# Minibinder variants against an invasion associated locus B family protein

The target is an invasion associated locus B family protein from Alphaproteobacteria.

Target sequence: MRRQYYGLIHAGIVGLLWSLPAQAQEMTWQQRDSEGMIFLAYEVPETSDQVLVLTCDTKSRQFALHYQDDRDRVHDGMKADVVFASEAGQKSLEMLAEKQELGDQVILRAETPLDAPMRAVLNGTQLRVTLSDATENIPLAAAQSGVTALAAGCGVD

Starting binder: SEELKKALRRLYNQLRDAIAKGDRKAHEAAKAEFLAVKEEYAGYDLSPEVKLMFYLIDNYAAR

Backbone model:
């Protein structure tokens, strides 16, 4: 009972091993609800490769963002301003770099209200995440149902 | 708790190692132990950090 994983590579060509080991791991939006938490993550499914994890603790209505910069630009304990922008708005967050409890990665984290400006940013079609001099683009179209769930669980005015 | 975090780190490493080696028996054993820990702490008021650890391990264990 093997899990299949698929990149954008549809080539059934022997060949190259590109149908298997070089298959680009497609980043997708995945929602999981567990123990009163809503997790909405931009990730390679069923792996530890997450770029952005959005969480809602539905009991406290606390919303949080976890962002992994793949350039290793931050160190544990460092604070950094990260701009989250879309066609519908932007929000700058002071994030704290924290060494991951699992593995060796350092992840930027911020807790913030899921208020109207933050919800507006997430309701765009492209999310631009800017840290220092680098911007990462994350498509939001597939996130829409998850953003709705986060807003229902943790939205505030 | 630090004891729970230590157990979760150990299980994560066991899962990662089993998957990398293709060791199906070790994989299923680590998954079973993880599910037992998950059941043991069901209903506890866990910190957001611990809940995230459960999420990450669960995602990985599904492989």

All structures and binding effects described here are predicted by computation, and none has been measured.

## The binder's first and third helices

For Y12Q+Y55K, the model predicts severely impaired binding. In the starting binder, Y12 of helix 1 rests against target L102, while Y55 of helix 3 lies on target R32 and F39 and hydrogen-bonds to E43. The mutant has no reliable pose. Loss of aromatic packing is a plausible cause, although the two mutations cannot be separated.

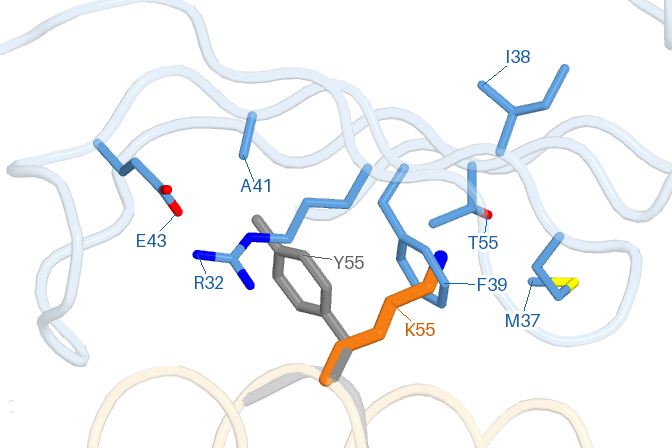
Y55K laid onto the earlier pose near target R32, F39 and E43, with the old side chain gray, the new orange and target residues blue. The close-ups each come from a single predicted structure, whose polar contacts are dashed; the text counts only contacts that most of the models share.

L56N+R63Q is predicted to be favorable and becomes the best design so far. Binder position 56 trades contact with target L102 for hydrogen bonds to S48 and Q50. The binder's terminal Q63 still touches target E46 and adds a bond to its backbone, while binder Y55, N59 and Y60 also gain contacts. Neutral amides seem to suit this polar loop, though either mutation could account for the gain.

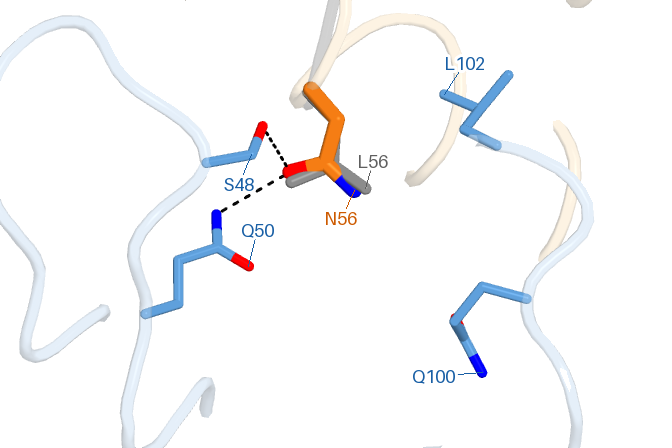
L56N beside target S48, Q50 and L102.

Should Y55H+N59R be adopted, the target is expected to be held far more weakly. Binder Y55 and N59, one helical turn apart, both hydrogen-bond to target R32, and N59 also engages target E46 and T47. The mutant cannot be placed with confidence, perhaps because histidine covers less surface or arginine crowds the site.

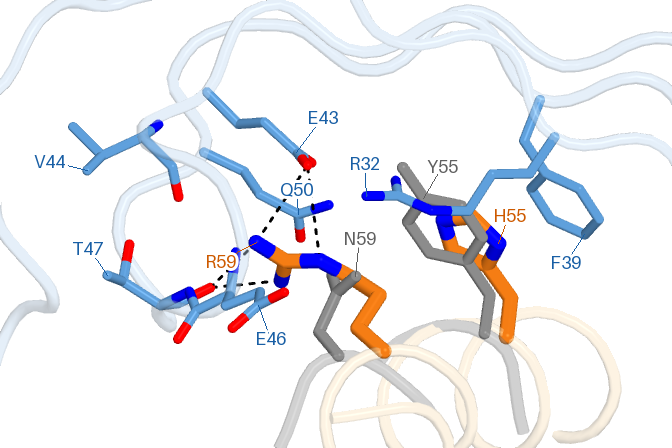
Y55H+N59R among target R32, F39, E43 and T47.

In summary, R16W+L52Q is a large predicted setback, with no dependable pose. Binder R16 has no steady target contact, whereas L52 sits against F39 and H66 on the target's strands. A polar amide probably suits that patch poorly, but the tryptophan may also contribute.

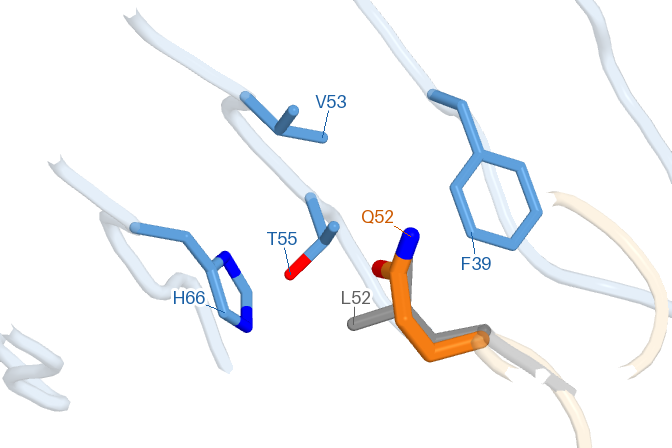
L52Q laid onto the earlier pose near target F39, V53 and H66.

## The target's L102 loop and the binder's periphery

Carrying M53Y, the modelled complex appears less stable than that of the best design so far. Like methionine, the binder's new tyrosine touches target E101 and L102. It adds a hydrogen bond to the E101 backbone, and binder E49 no longer lies near that like-charged residue. These apparently helpful changes do not explain the decline.

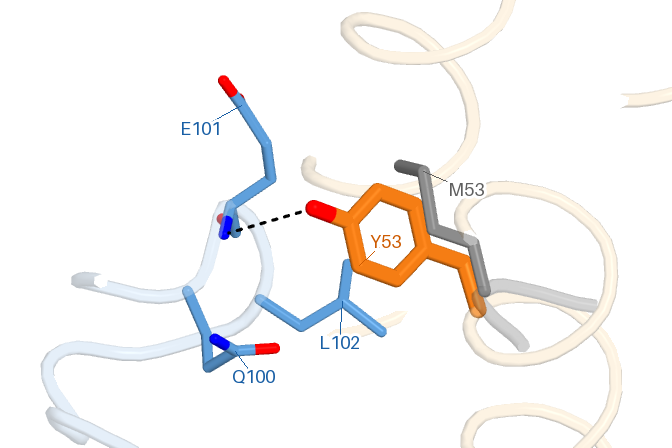
M53Y beside target E101 and L102.

Applied to the best design so far, Y12I strongly disfavors predicted binding. Isoleucine is hydrophobic, yet no credible pose remains. Its short, branched side chain may fail to reach target L102 as the tyrosine ring does.

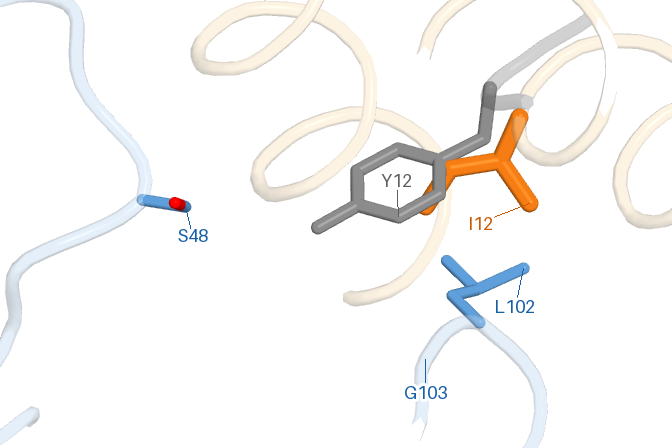
Y12I near target S48, L102 and G103.

The model reports impaired binding for D45A+A62L. Binder loop position 45 has no steady target contact before or after, and L62 makes none where A62 grazed target E46. The contacts offer no clear explanation.

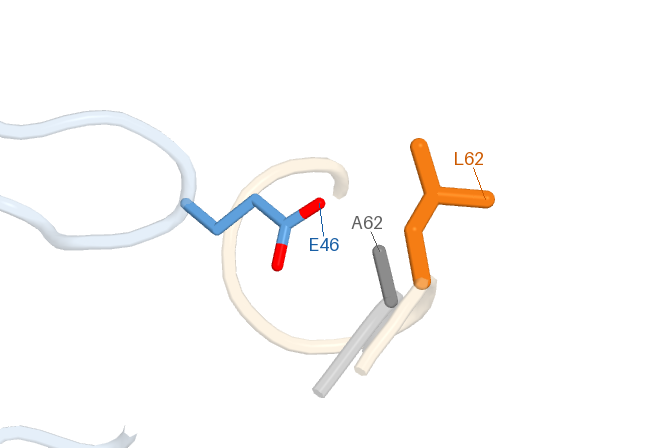
A62L near target E46.

## The strand face around target F39

Y55W is computed to be highly unfavorable, leaving the binder without a well-defined placement. Binder Y55 combines packing against target R32 and F39 with a hydrogen bond to E43. The larger indole, which lacks a hydroxyl, presumably cannot reproduce this fit.

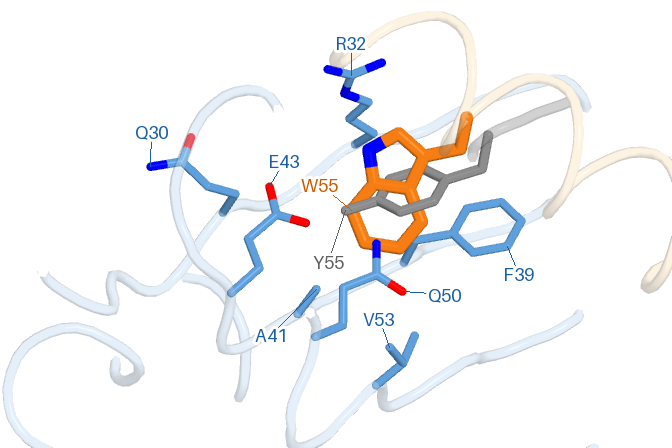
Y55W among target R32, F39, A41 and E43.

Should Y55F+N59K be adopted, the target is predicted to be held more weakly. Binder F55 lies against target R32, F39 and A41 but loses the hydrogen bonds to R32 and E43. Binder K59 forms a salt bridge with target E43 and gives up the asparagine's bond to R32. The phenyl ring appears to preserve the fit, but the new charge pair may not compensate for the lost bonds.

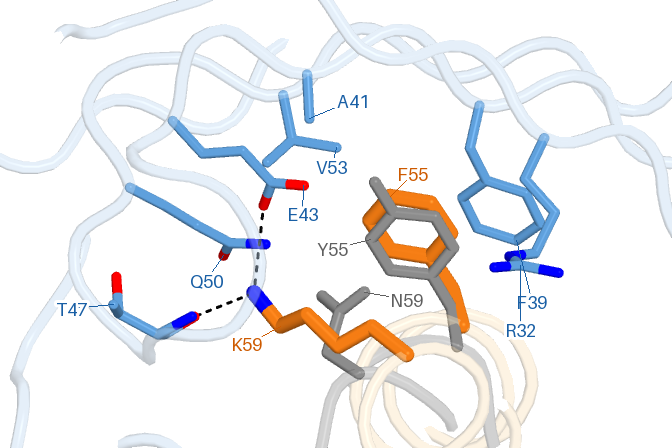
Y55F+N59K among target R32, F39, E43 and T47.

R16M+K51Q amounts to a predicted improvement, and both mutations are carried forward. Binder position 16 still lacks steady contact, Q51 touches target M37 as lysine did, and binder Y55 gains packing against target E43. Two positive charges are removed, but the contacts do not reveal which mutation matters.

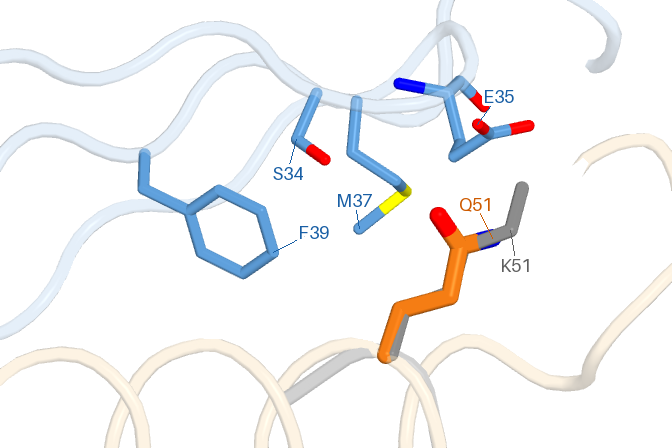
K51Q near target E35, M37 and F39.

## The target's S48 loop and the nonpolar contacts

With E49Q+Y60F, the modelled complex appears far less stable than that of the best design so far. Binder Q49 replaces a like-charge approach to target E101 with a hydrogen bond, while F60 stays against target T47 and S48 but loses tyrosine's bond to the S48 backbone. Binder N56 also loses a bond to target S48, and binder Y55 its packing against target A41 and E43. These scattered losses may outweigh the gains.

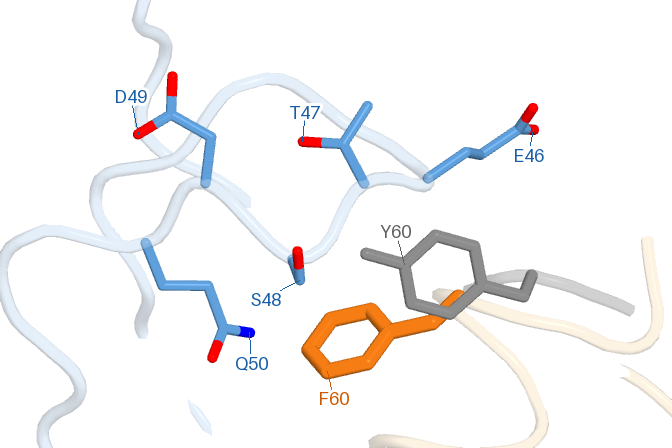
Y60F beside target T47, S48 and Q50.

Introduced into the best design so far, Y12I+A42N strongly disfavors computed binding and yields no reliable pose. Binder A42, in a loop, only brushes target E35. Because Y12I alone behaves similarly, losing the ring against target L102 is probably sufficient, and the effect of A42N remains unknown.

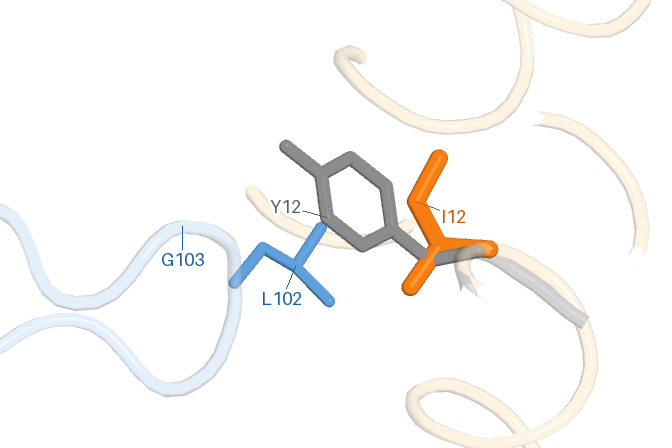
Y12I near target L102 and G103.

For L52G, the model returns greatly impaired binding and no trustworthy pose. Glycine removes the binder side chain that meets target F39 and H66, and it may also loosen helix 3.

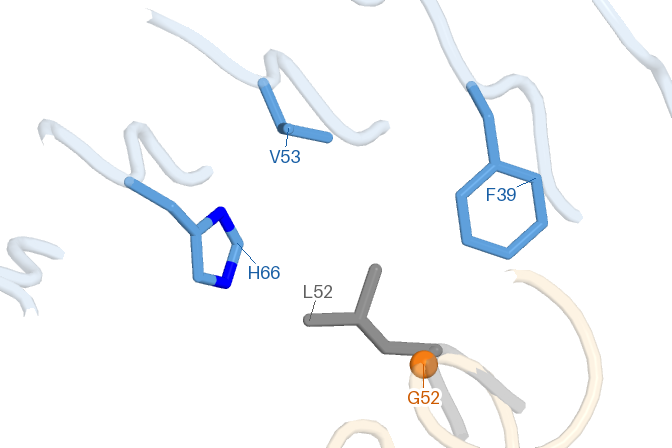
L52G laid onto the earlier pose near target F39, V53 and H66.

Y60V is predicted to be highly favorable and joins the best design so far. Valine still touches target S48, though it loses the bond to that backbone and the contact with T47. Binder N56 also releases target S48, while binder P48 and A62 gain packing against target M37 and E46, respectively. The smaller side chain may let helix 3 settle better at both ends, despite the lost hydrogen bonds.

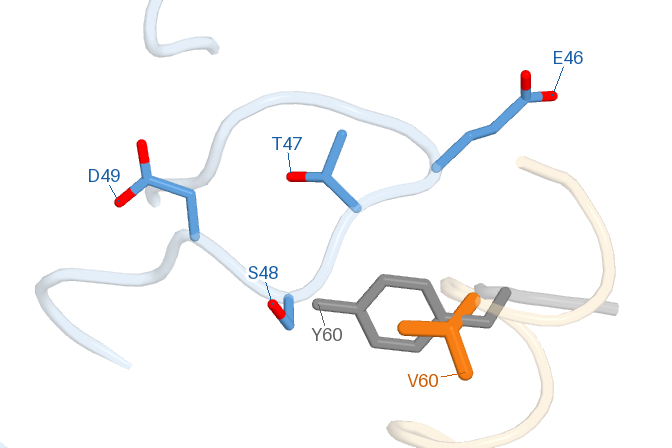
Y60V beside target E46, T47 and S48.

Should L52A be adopted, the target is expected to be held much more weakly, with no settled pose. Alanine favors helices, so its resemblance in outcome to glycine suggests that the main loss is leucine's nonpolar bulk against target F39 and H66.

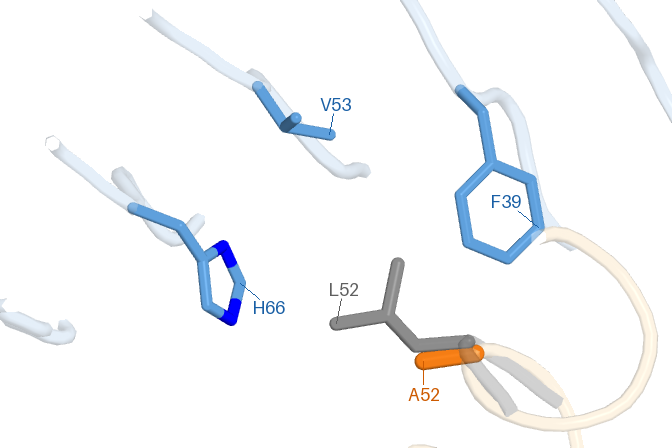
L52A near target F39, V53 and H66.

## Charges along the binder's third helix

Overall, E49K is a neutral change in the prediction and is not retained. Binder E49 lies close to target E101, whereas lysine forms a salt bridge with target E98 but also meets target R109. One repulsion replaces another, which may cancel the benefit.

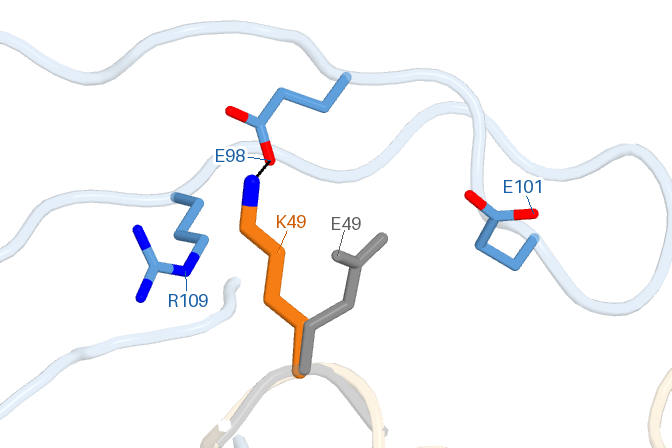
E49K among target E98, E101 and R109.

Carrying Q51K+N59R, the computed complex appears much less stable than that of the best design so far. The binder's restored K51 keeps target M37 and bonds to the E35 backbone. Binder R59 forms a salt bridge with target E43 but loses the asparagine's bond to R32. Elsewhere, binder P48 and L52 lose target M37 and H66, respectively, and binder Y55 loses its backbone bond to target R32. The new polar contacts seem to come at the cost of the helix's seating.

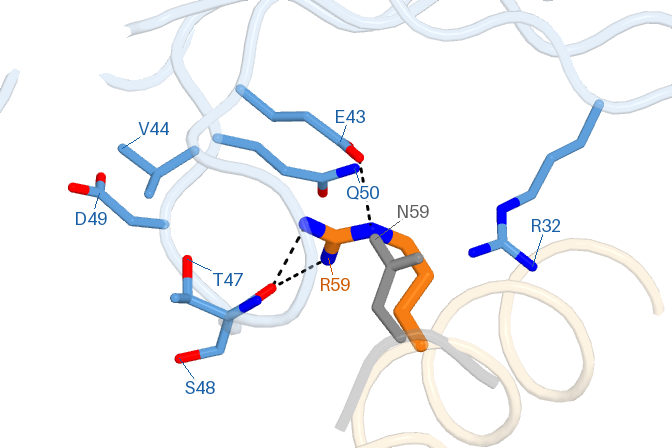
N59R among target R32, E43, T47 and Q50.

## The interface as a whole

The best design overall carries R16M+K51Q+L56N+Y60V+R63Q. It is predicted to bind far better than the starting binder, with a confidently modelled interface.

Final binder: SEELKKALRRLYNQLMDAIAKGDRKAHEAAKAEFLAVKEEYAGYDLSPEVQLMFYNIDNVAAQ

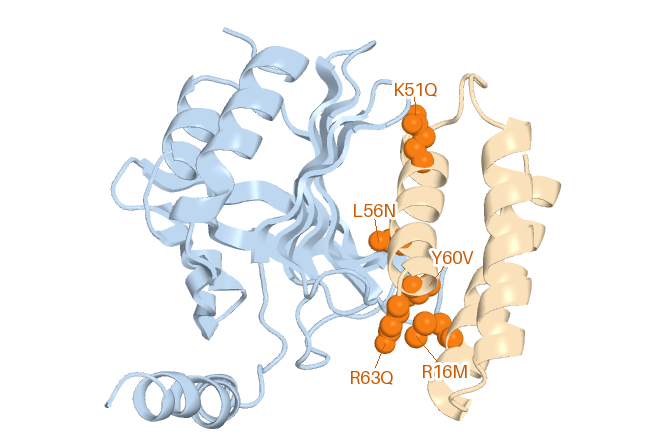
The final complex, with the target pale blue, the binder pale orange and side chains that differ from the start as orange spheres.

The predictions favor an interface carried by binder helix 3 with support from helix 1. Its anchors appear to be leucine at 52 against target F39 and H66, tyrosine at 55 across target R32, F39 and E43, and tyrosine at 12 against target L102. Methionine is preferred to tyrosine at binder position 53. Salt bridges from binder K5 and R9 to target E101, and from binder D58 to target R32, persist but are untested.

Along target residues E43 to Q50, the predictions favor neutral amides at binder positions 56, 59 and 63 and a compact valine at 60, although only the valine is tested alone. Binder M16 and Q51 are supported only as a pair. The predictions argue against shrinking binder L52, replacing Y12 or Y55, and, on the evidence of paired mutations, placing a long positive side chain at 59. An added hydrogen bond or salt bridge does not by itself improve predicted binding, particularly when packing elsewhere along the helix is lost.